# Nanobody substitutions against a Chloroflexota class II aldolase/adducin family protein

Target sequence: MKWEKERKAVLETACKMLELGLTVGSSGNVSLRLGGEELLAITPSGHYYDELSPEDIIVTDFEGEVIEGEGAPSIELMMHVAIYKARPDVRAIVHFHSPFASVVAVMGDEIPPILEDQKVFLRGEVKVVPHLPPGSKELAEEVVKALGMQNAVILQNHGAVCVGPGLKEALNACLYLEKTAMAFVFATLAGRARLSHPGERRWT

Starting nanobody, numbered sequentially along the chain: EVQLQASGGGLVQAGGSLRLSCAASRSLSEFYVMGWYRQAPGKQRELVASINSDGITAYPDSVKGRFAISRDNAENTVYLQMNSLKPEDTAVYYCNTVTLDLKTFWGQGTQVTVSS

Here is the predicted structure of the unmutated complex.
Amino acid sequence: MKWEKERKAVLETACKMLELGLTVGSSGNVSLRLGGEELLAITPSGHYYDELSPEDIIVTDFEGEVIEGEGAPSIELMMHVAIYKARPDVRAIVHFHSPFASVVAVMGDEIPPILEDQKVFLRGEVKVVPHLPPGSKELAEEVVKALGMQNAVILQNHGAVCVGPGLKEALNACLYLEKTAMAFVFATLAGRARLSHPGERRWT
Amino acid sequence: EVQLQASGGGLVQAGGSLRLSCAASRSLSEFYVMGWYRQAPGKQRELVASINSDGITAYPDSVKGRFAISRDNAENTVYLQMNSLKPEDTAVYYCNTVTLDLKTFWGQGTQVTVSS
């Protein structure tokens, strides 16, 4: 099987995403940039991850042409490609539908830099992209713009996307986004941020 | 259509330095990112440096600390300063860009050869 190691790693990450509660059912998608070529391995459309084998992971080029695998790639393929084009340092992408990231997606409010591990692992604020059709060019362009050099972005009324230099880092960023979103939601409900030292800026 | 001209390659002794240039036919403000890649014989093309429109750079560990990417907006040119060169850095070096409408353009390669 061509790209066996990479396709296996993508599937394992998608299964872990489901196990960690970062998505439900067959929603979400995971991709990995392959070598120095303009190729990626991505989860297929419309399948439960625990029912897949590595052969079901689709390899495409950056034009969307299927190179390996028999099924259809994720409907979000072009969003993944756009990110890889704009961010040469990114080698892995996880799109997911976690509980608190989804609350922020409904709220539509940007998460400001509020936690130290957010600053370290997500690289700053988390922007919210306007609601746009899945698989559309417009969604891909808005995601690239909102993501900037950060590692996370939220899709209004949809979910979230995290990126990294590898699958482990991208999945880890998903966990930090979920934690950060939870903190943001509860701090917003309480109508304040608690300062840890007098004179520090209040988050509001 | 974007045209990219890479230059500055050549033969250099191990431990030496080279500076590559990539001149663009358009303003650098029209690009999300410019990058330098390399491809040795029998190997896949790999990223060695990138710089975005905000001047933020990224490097793989294999060249971090030895290579520096920079840009000159007035000259529409991106540079790759390569220091402490090793025989393993021998490759054809390519620059590329991604435009704001997410199209990718590649320059011609320039050969870098590092002798021991």
């Amino acid at each position: 099987m061509k790209w066996e190691k990479e396709r296996k790693a993508v599937l394992e990450t998608a299964c872990k995403m489901l196990e960690l509660g970062l998505t439900v059912g067959s929603s979400g998608n995971v991709s990995l940039r392959l070598g120095g070529e303009e190729l990626l391995a991505i989860t297929p459309s419309g399948h439960y991850y625990d029912e897949l084998s590595p052969e079901d992971i689709i390899v495409t080029d950056f034009e969307g042409e299927v190179i390996e695998g028999e099924g259809a790639p994720s409907i979000e393929l072009m969003m993944h490609v756009a990110i890889y084009k704009a961010r040469p340092d990114v080698r892995a992408i996880v799109h997911f539908h976690s509980p608190f990231a989804s609350v922020v997606a409904v709220m539509g409010d940007e998460i400001p830099p509020i936690l130290e591990d957010q600053k370290v692992f997500l690289r700053g604020e988390v922007k919210v992209v306007p609601h746009l059709p899945p698989g559309s060019k417009e969604l891909a362009e808005e995601v690239v713009k909102a993501l900037g050099m950060q590692n996370a972005v939220i899709l209004q009324n949809h979910g979230a996307v995290c990126v990294g230099p590898g699958l482990k880092e991208a999945l880890n960023a998903c966990l930090y986004l979920e934690k950060t979103a939870m903190a943001f939601v509860f701090a917003t409900l309480a109508g304040r941020a608690r300062l840890s030292h007098p004179g520090e800026r209040r988050w509001t | 259509e974007v045209q990219l001209q890479a230059s500055g390659g050549g033969l250099v002794q191990a431990g030496g330095s080279l500076r590559l240039s990539c001149a663009a036919s358009r303003s650098l403000s029209e690009f999300y990112v410019m990058g330098w890649y390399r491809q040795a014989p029998g190997k896949q093309r790999e990223l060695v440096a990138s710089i975005n429109s905000d001047g933020i750079t990224a490097y793989p560990d294999s060249v971090k600390g030895r290579f520096a990417i920079s840009r000159d907006n007035a000259e529409n040119t991106v540079y790759l300063q390569m220091n402490s060169l090793k025989p393993e850095d021998t490759a054809v070096y390519y620059c590329n860009t991604v435009t704001l409408d997410l199209k990718t353009f590649w320059g011609q390669g320039t050969q870098v050869t590092v002798s021991s």

All structures and binding effects here are computational predictions, not experimental measurements.

## Round 1: N52L

Were the binder to take on N52L, the predicted result would be a large loss of binding. N52, in CDR2, lies against target M149, whereas the leucine variant cannot be placed with confidence. Leucine would ordinarily suit a methionine neighbor, so its shape or the loss of the polar amide may be responsible.

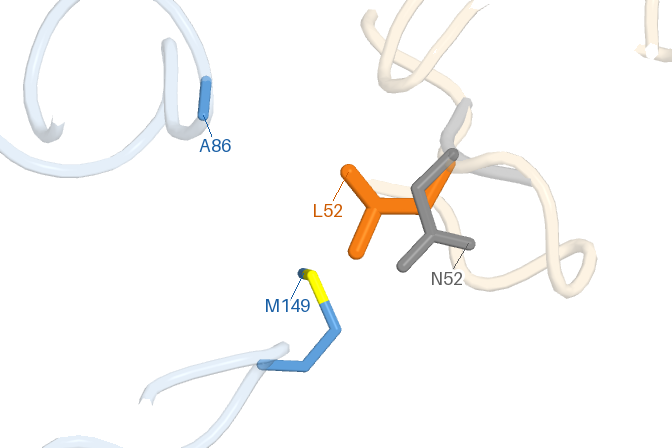
N52L overlaid on the earlier pose near target A86 and M149, with the old side chain gray, the new one orange and target residues blue. Only one of the repeated predictions is pictured each time, with dashes for its possible hydrogen bonds; the text goes by what most predictions agree on, which may be fewer bonds.

## Round 2: L102E

For predicted binding, L102E is very harmful. In CDR3, L102 rests on target helix residues A82, E141 and V144, and its backbone hydrogen-bonds to target K85. Glutamate yields no reliable pose, probably because it puts a negative charge on a largely nonpolar patch beside E141.

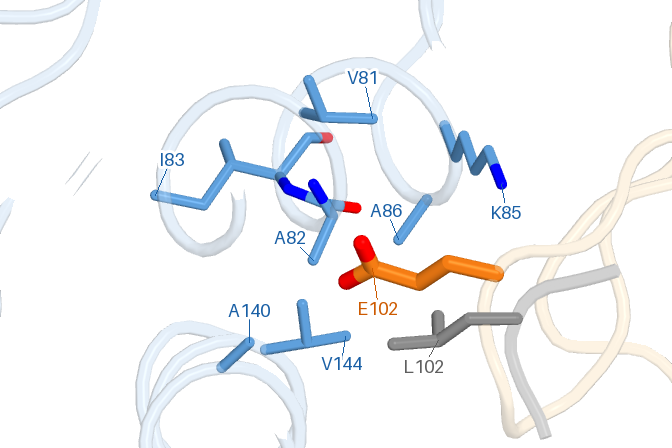
L102E overlaid on the earlier pose, with target residues including A82, K85 and V144.

## Round 3: V98Y

With V98Y in place, the binder is expected to bind far worse. V98, also in CDR3, sits against target K85, and the variant has no dependable binding mode. The tyrosine ring may be too large for this space.

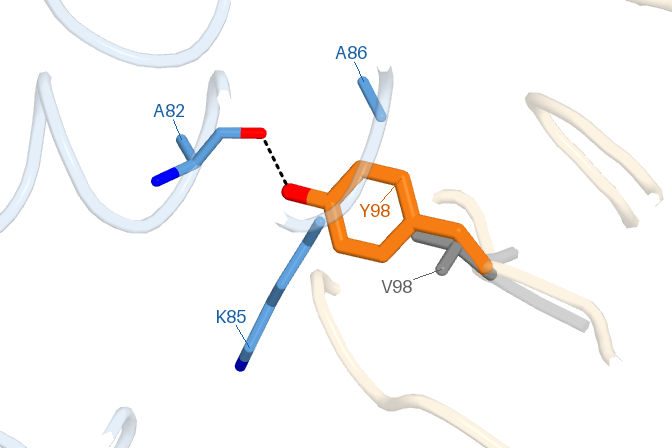
V98Y with target A82, K85 and A86.

## Round 4: Y32V

Adopting Y32V would leave predicted binding about the same. This CDR1 position exchanges contact with target V144 for contact with target A86, suggesting that the aromatic ring is dispensable. The starting design remains the current lead.

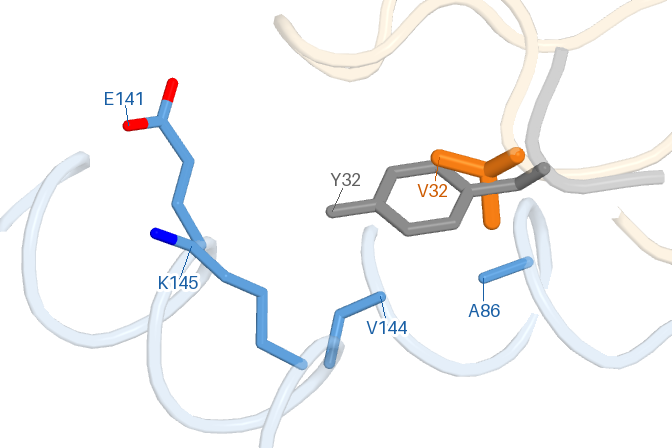
Y32V with target A86, E141, V144 and K145.

## Round 5: I56N+T104D

I56N+T104D is strongly detrimental to computed binding. In the current lead, I56 of CDR2 contacts target M149, while T104 of CDR3 only grazes target K85. The variant's placement is uncertain, and this round cannot separate removing a hydrophobic contact from adding a charge.

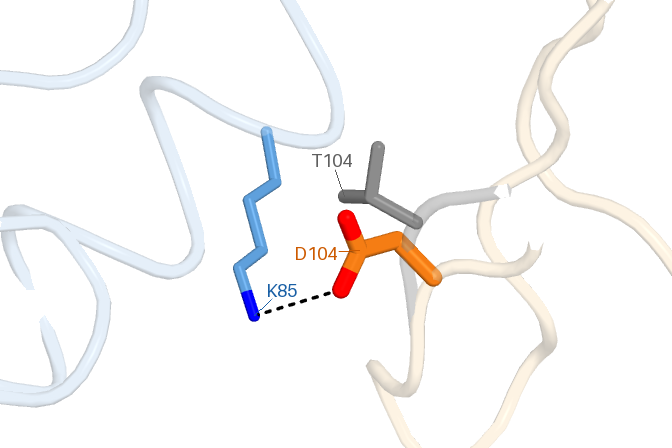
The T104D substitution of this pair, with target K85.

## Round 6: T104D

With T104D alone, the binder is predicted to bind far worse. Aspartate might seem a good partner for target K85, yet no credible pose emerges. This substitution is enough to account for round 5, leaving the effect of I56N unknown.

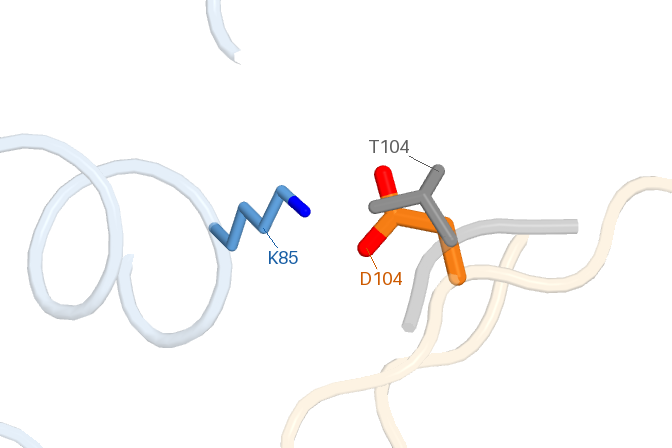
T104D with target K85.

## Round 7: Y32L+L102F

Introducing Y32L+L102F would improve predicted binding. Binder L32 has no consistent target contact, while F102 keeps the contacts with target A82, E141 and V144 and the backbone hydrogen bond to K85, and now also leans on K85. The larger nonpolar ring may fill this patch better, although neither substitution is tested alone. Both are carried into the current lead.

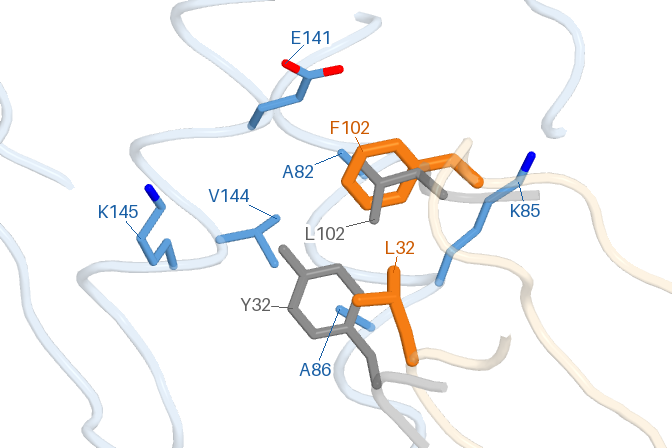
Y32L+L102F with target A82, K85, A86, E141, V144 and K145.

## Round 8: T104N

In the model, T104N is very damaging to binding. Binder T104 now brushes target E38 and K85, and asparagine leaves the pose unresolved. Since asparagine is neutral, charge alone is unlikely to explain the sensitivity of this position.

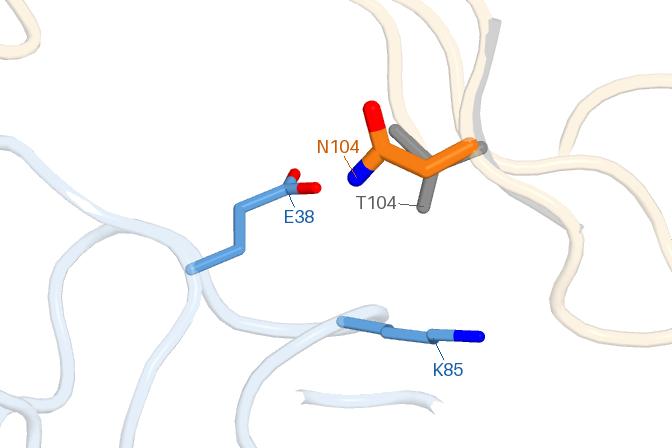
T104N overlaid on the earlier pose near target E38 and K85.

## Round 9: F102E

Carrying F102E, the binder is expected to bind much more weakly. The ring that covers target A82, K85, E141 and V144 gives way to a carboxylate, and no convincing pose remains. As in round 2, the patch appears to need a hydrophobic side chain.

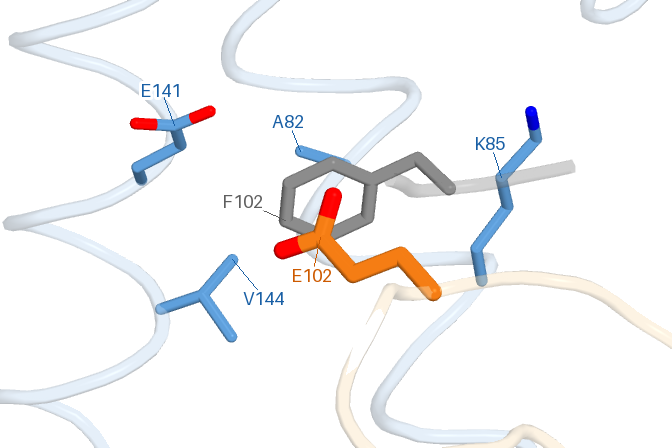
F102E with target A82, K85, E141 and V144.

## Round 10: V98T

Were the binder to acquire V98T, the computed result would be weaker binding. Threonine is close to valine in shape, stays against target K85 and adds a hydrogen bond to its backbone. That bond may not repay the cost of removing water from the hydroxyl. Together with round 3, this points to a compact nonpolar residue here.

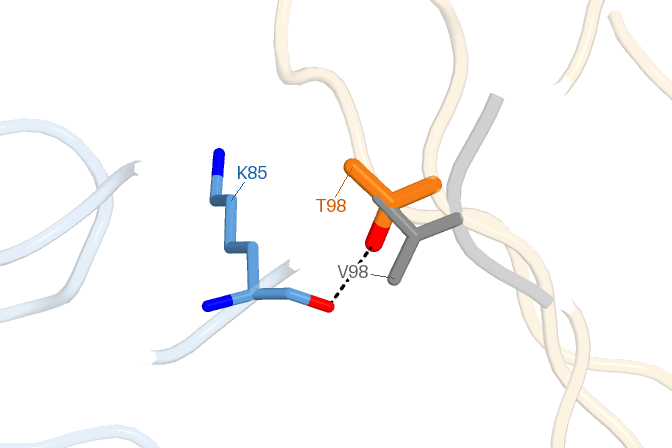
V98T with target K85.

## Round 11: S50V

For predicted binding, S50V is harmful. Serine and valine at this CDR2 position both meet target loop residue P88, so the contacts do not explain the loss. The branched side chain may crowd the proline.

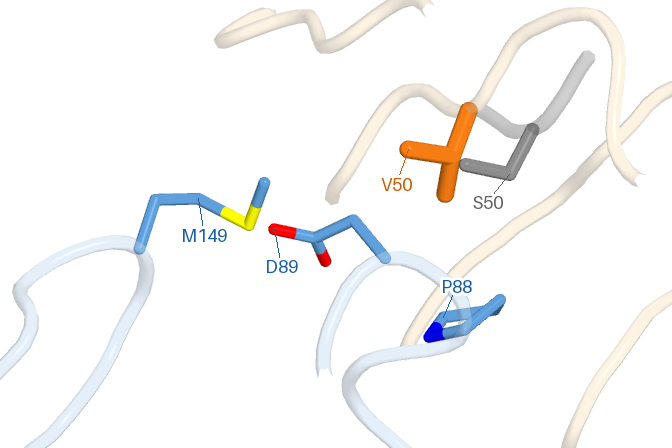
S50V with target P88, D89 and M149.

## Round 12: T104Y

With T104Y, the binder is modelled to bind worse. Where threonine makes only glancing contact, tyrosine presses against target E38, F62 and K85. The broader contact brings no benefit, possibly because the ring disturbs the seating of CDR3.

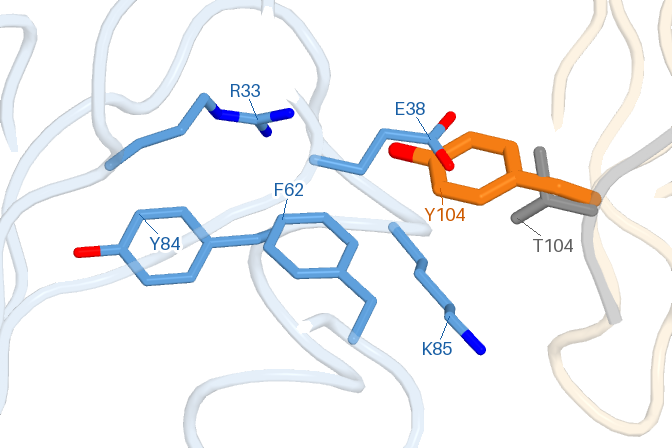
T104Y with target R33, E38, F62, Y84 and K85.

## Round 13: T104H

T104H would bring a large drop in predicted binding. Replacing threonine with histidine beside target E38 and K85 gives no trustworthy pose. Acidic, amide and aromatic replacements all fare worse despite threonine's light contact, so its small, β-branched side chain may support the loop's shape.

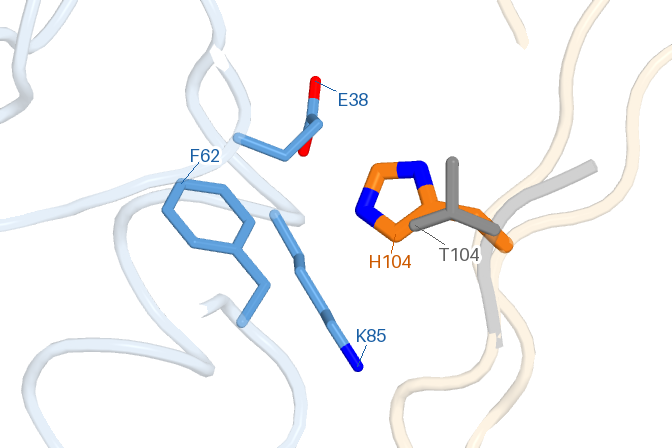
T104H with target E38, F62 and K85.

## Round 14: A58M

A58M is beneficial for computed binding. Both residues at this CDR2 position contact target D89, while binder S50 loses its close contact with target P88. The contacts give no clear reason for the gain, though the longer, flexible methionine may cover more of the target loop. A58M joins the current lead.

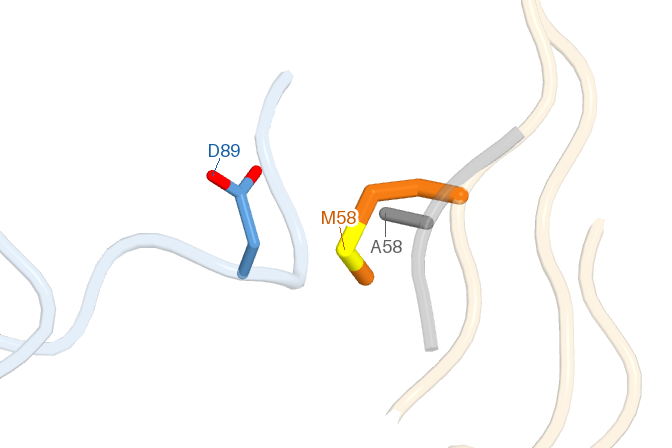
A58M with target D89.

## Round 15: I56G

With I56G, the binder is expected to bind about as well as before. Glycine gives up most of the contact with target M149, but binder N52 now lies against that residue and may compensate. Binder framework residue Q44 also loses contact with target G35. The current lead keeps I56.

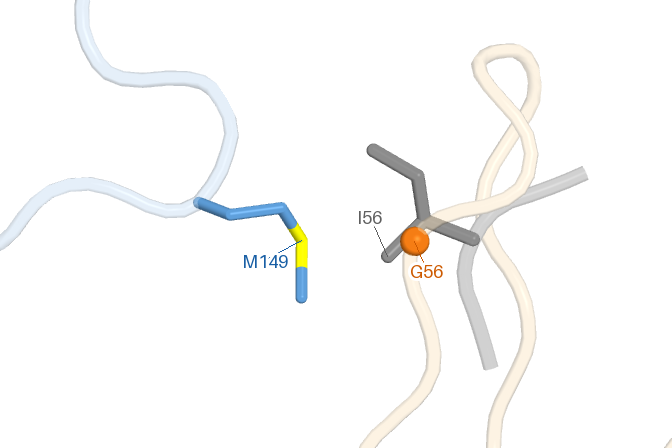
I56G with target M149.

## Round 16: S50A

Taking on S50A would produce a large improvement in predicted binding. Serine hardly reaches target P88 in the current lead, whereas alanine settles against it, and binder M58 gains contact with P88 too. Removing the hydroxyl plausibly allows a close nonpolar fit without the bulk of valine, which was tried before M58 was present. S50A is carried forward.

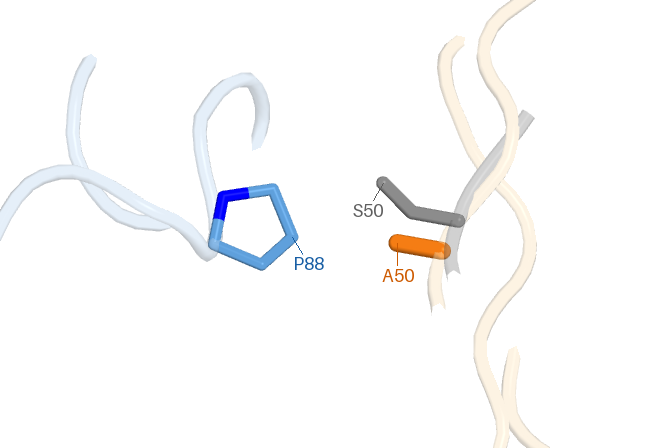
S50A with target P88.

## Round 17: V98N+F102V

For modelled binding, V98N+F102V is severely harmful. The pair places a polar amide against target K85 and shrinks the side chain covering target A82, E141 and V144, and the complex cannot be positioned reliably. Either substitution could weaken the nonpolar contacts of CDR3, and their effects are not separable.

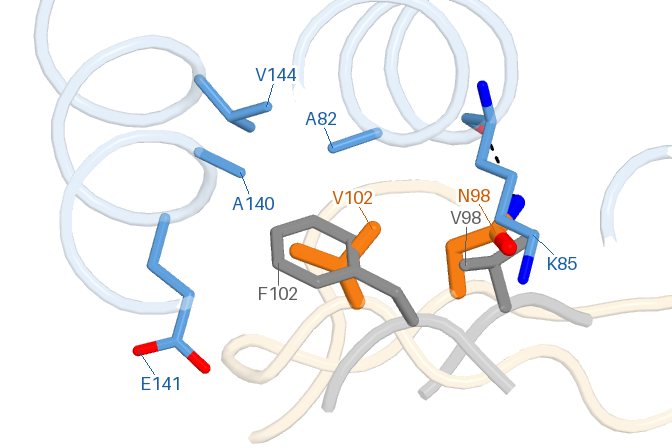
V98N+F102V with target A82, K85, A140, E141 and V144.

## Round 18: N52H+F102Y

With N52H+F102Y, the binder is predicted to bind far worse. Binder H52 makes fuller contact with target M149 than asparagine does. Binder Y102 keeps target A82, V144 and the backbone hydrogen bond to K85, but trades contact with E141 for packing against K85. Elsewhere, binder Q44 gains a hydrogen bond to the backbone of target G35, and binder V33 loses contact with target A86. Added bulk at 52 or the hydroxyl at 102 may shift the fit, but neither can be singled out.

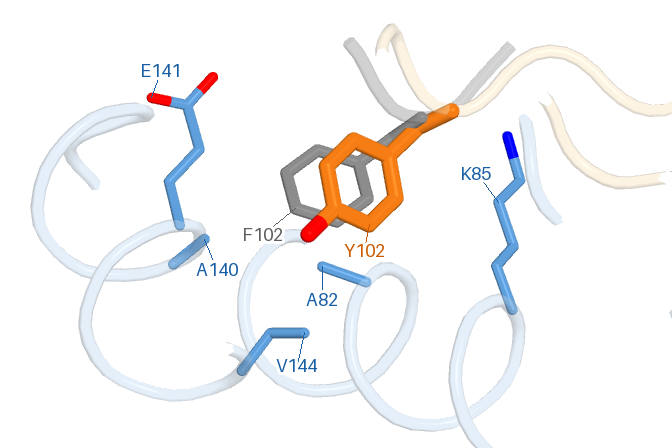
The F102Y substitution of this pair, with target A82, K85, A140, E141 and V144.

## Final design

The best design overall is the round 16 variant, Y32L+S50A+A58M+L102F. It has a confidently modelled interface and is predicted to bind far better than the starting nanobody.

Final sequence: EVQLQASGGGLVQAGGSLRLSCAASRSLSEFLVMGWYRQAPGKQRELVAAINSDGITMYPDSVKGRFAISRDNAENTVYLQMNSLKPEDTAVYYCNTVTLDFKTFWGQGTQVTVSS

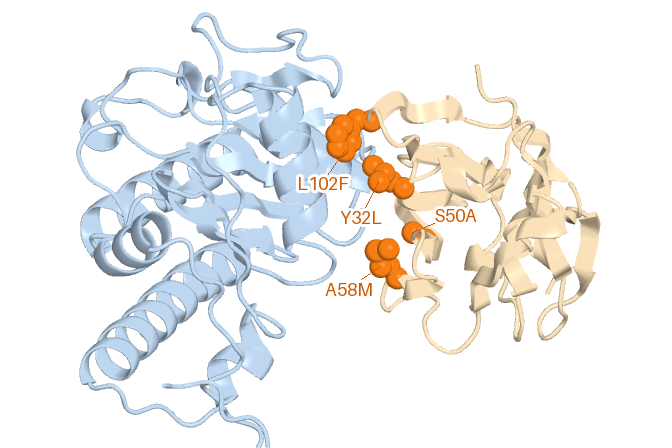
The final complex, with the target pale blue, the binder pale orange and side chains that differ from the start as orange spheres.

## What the predictions favor

On the target's helices, the predictions favor nonpolar CDR3 side chains. Binder position 102 suits a large hydrophobic residue over target A82, E141 and V144, with its backbone bonded to K85. Phenylalanine is the choice in the best design, although its gain comes jointly with Y32L. Position 98 suits compact valine against target K85, and position 104 does best as threonine.

Around target P88, D89 and M149, they favor a small alanine at binder position 50 and a long methionine at 58, with asparagine retained at 52. Binder V33 and L47 also contact target P88, while framework residues Q44, Y37 and W106 meet target G35, E37 and E38, respectively; none of these is varied. Binder positions 32 and 56 appear more tolerant, accepting valine and glycine, respectively.

The substitutions to avoid are glutamate at binder position 102, tyrosine or threonine at 98, valine at 50, leucine at 52 and every replacement tried at 104. An added hydrogen bond or a broader contact does not by itself improve predicted binding to this target.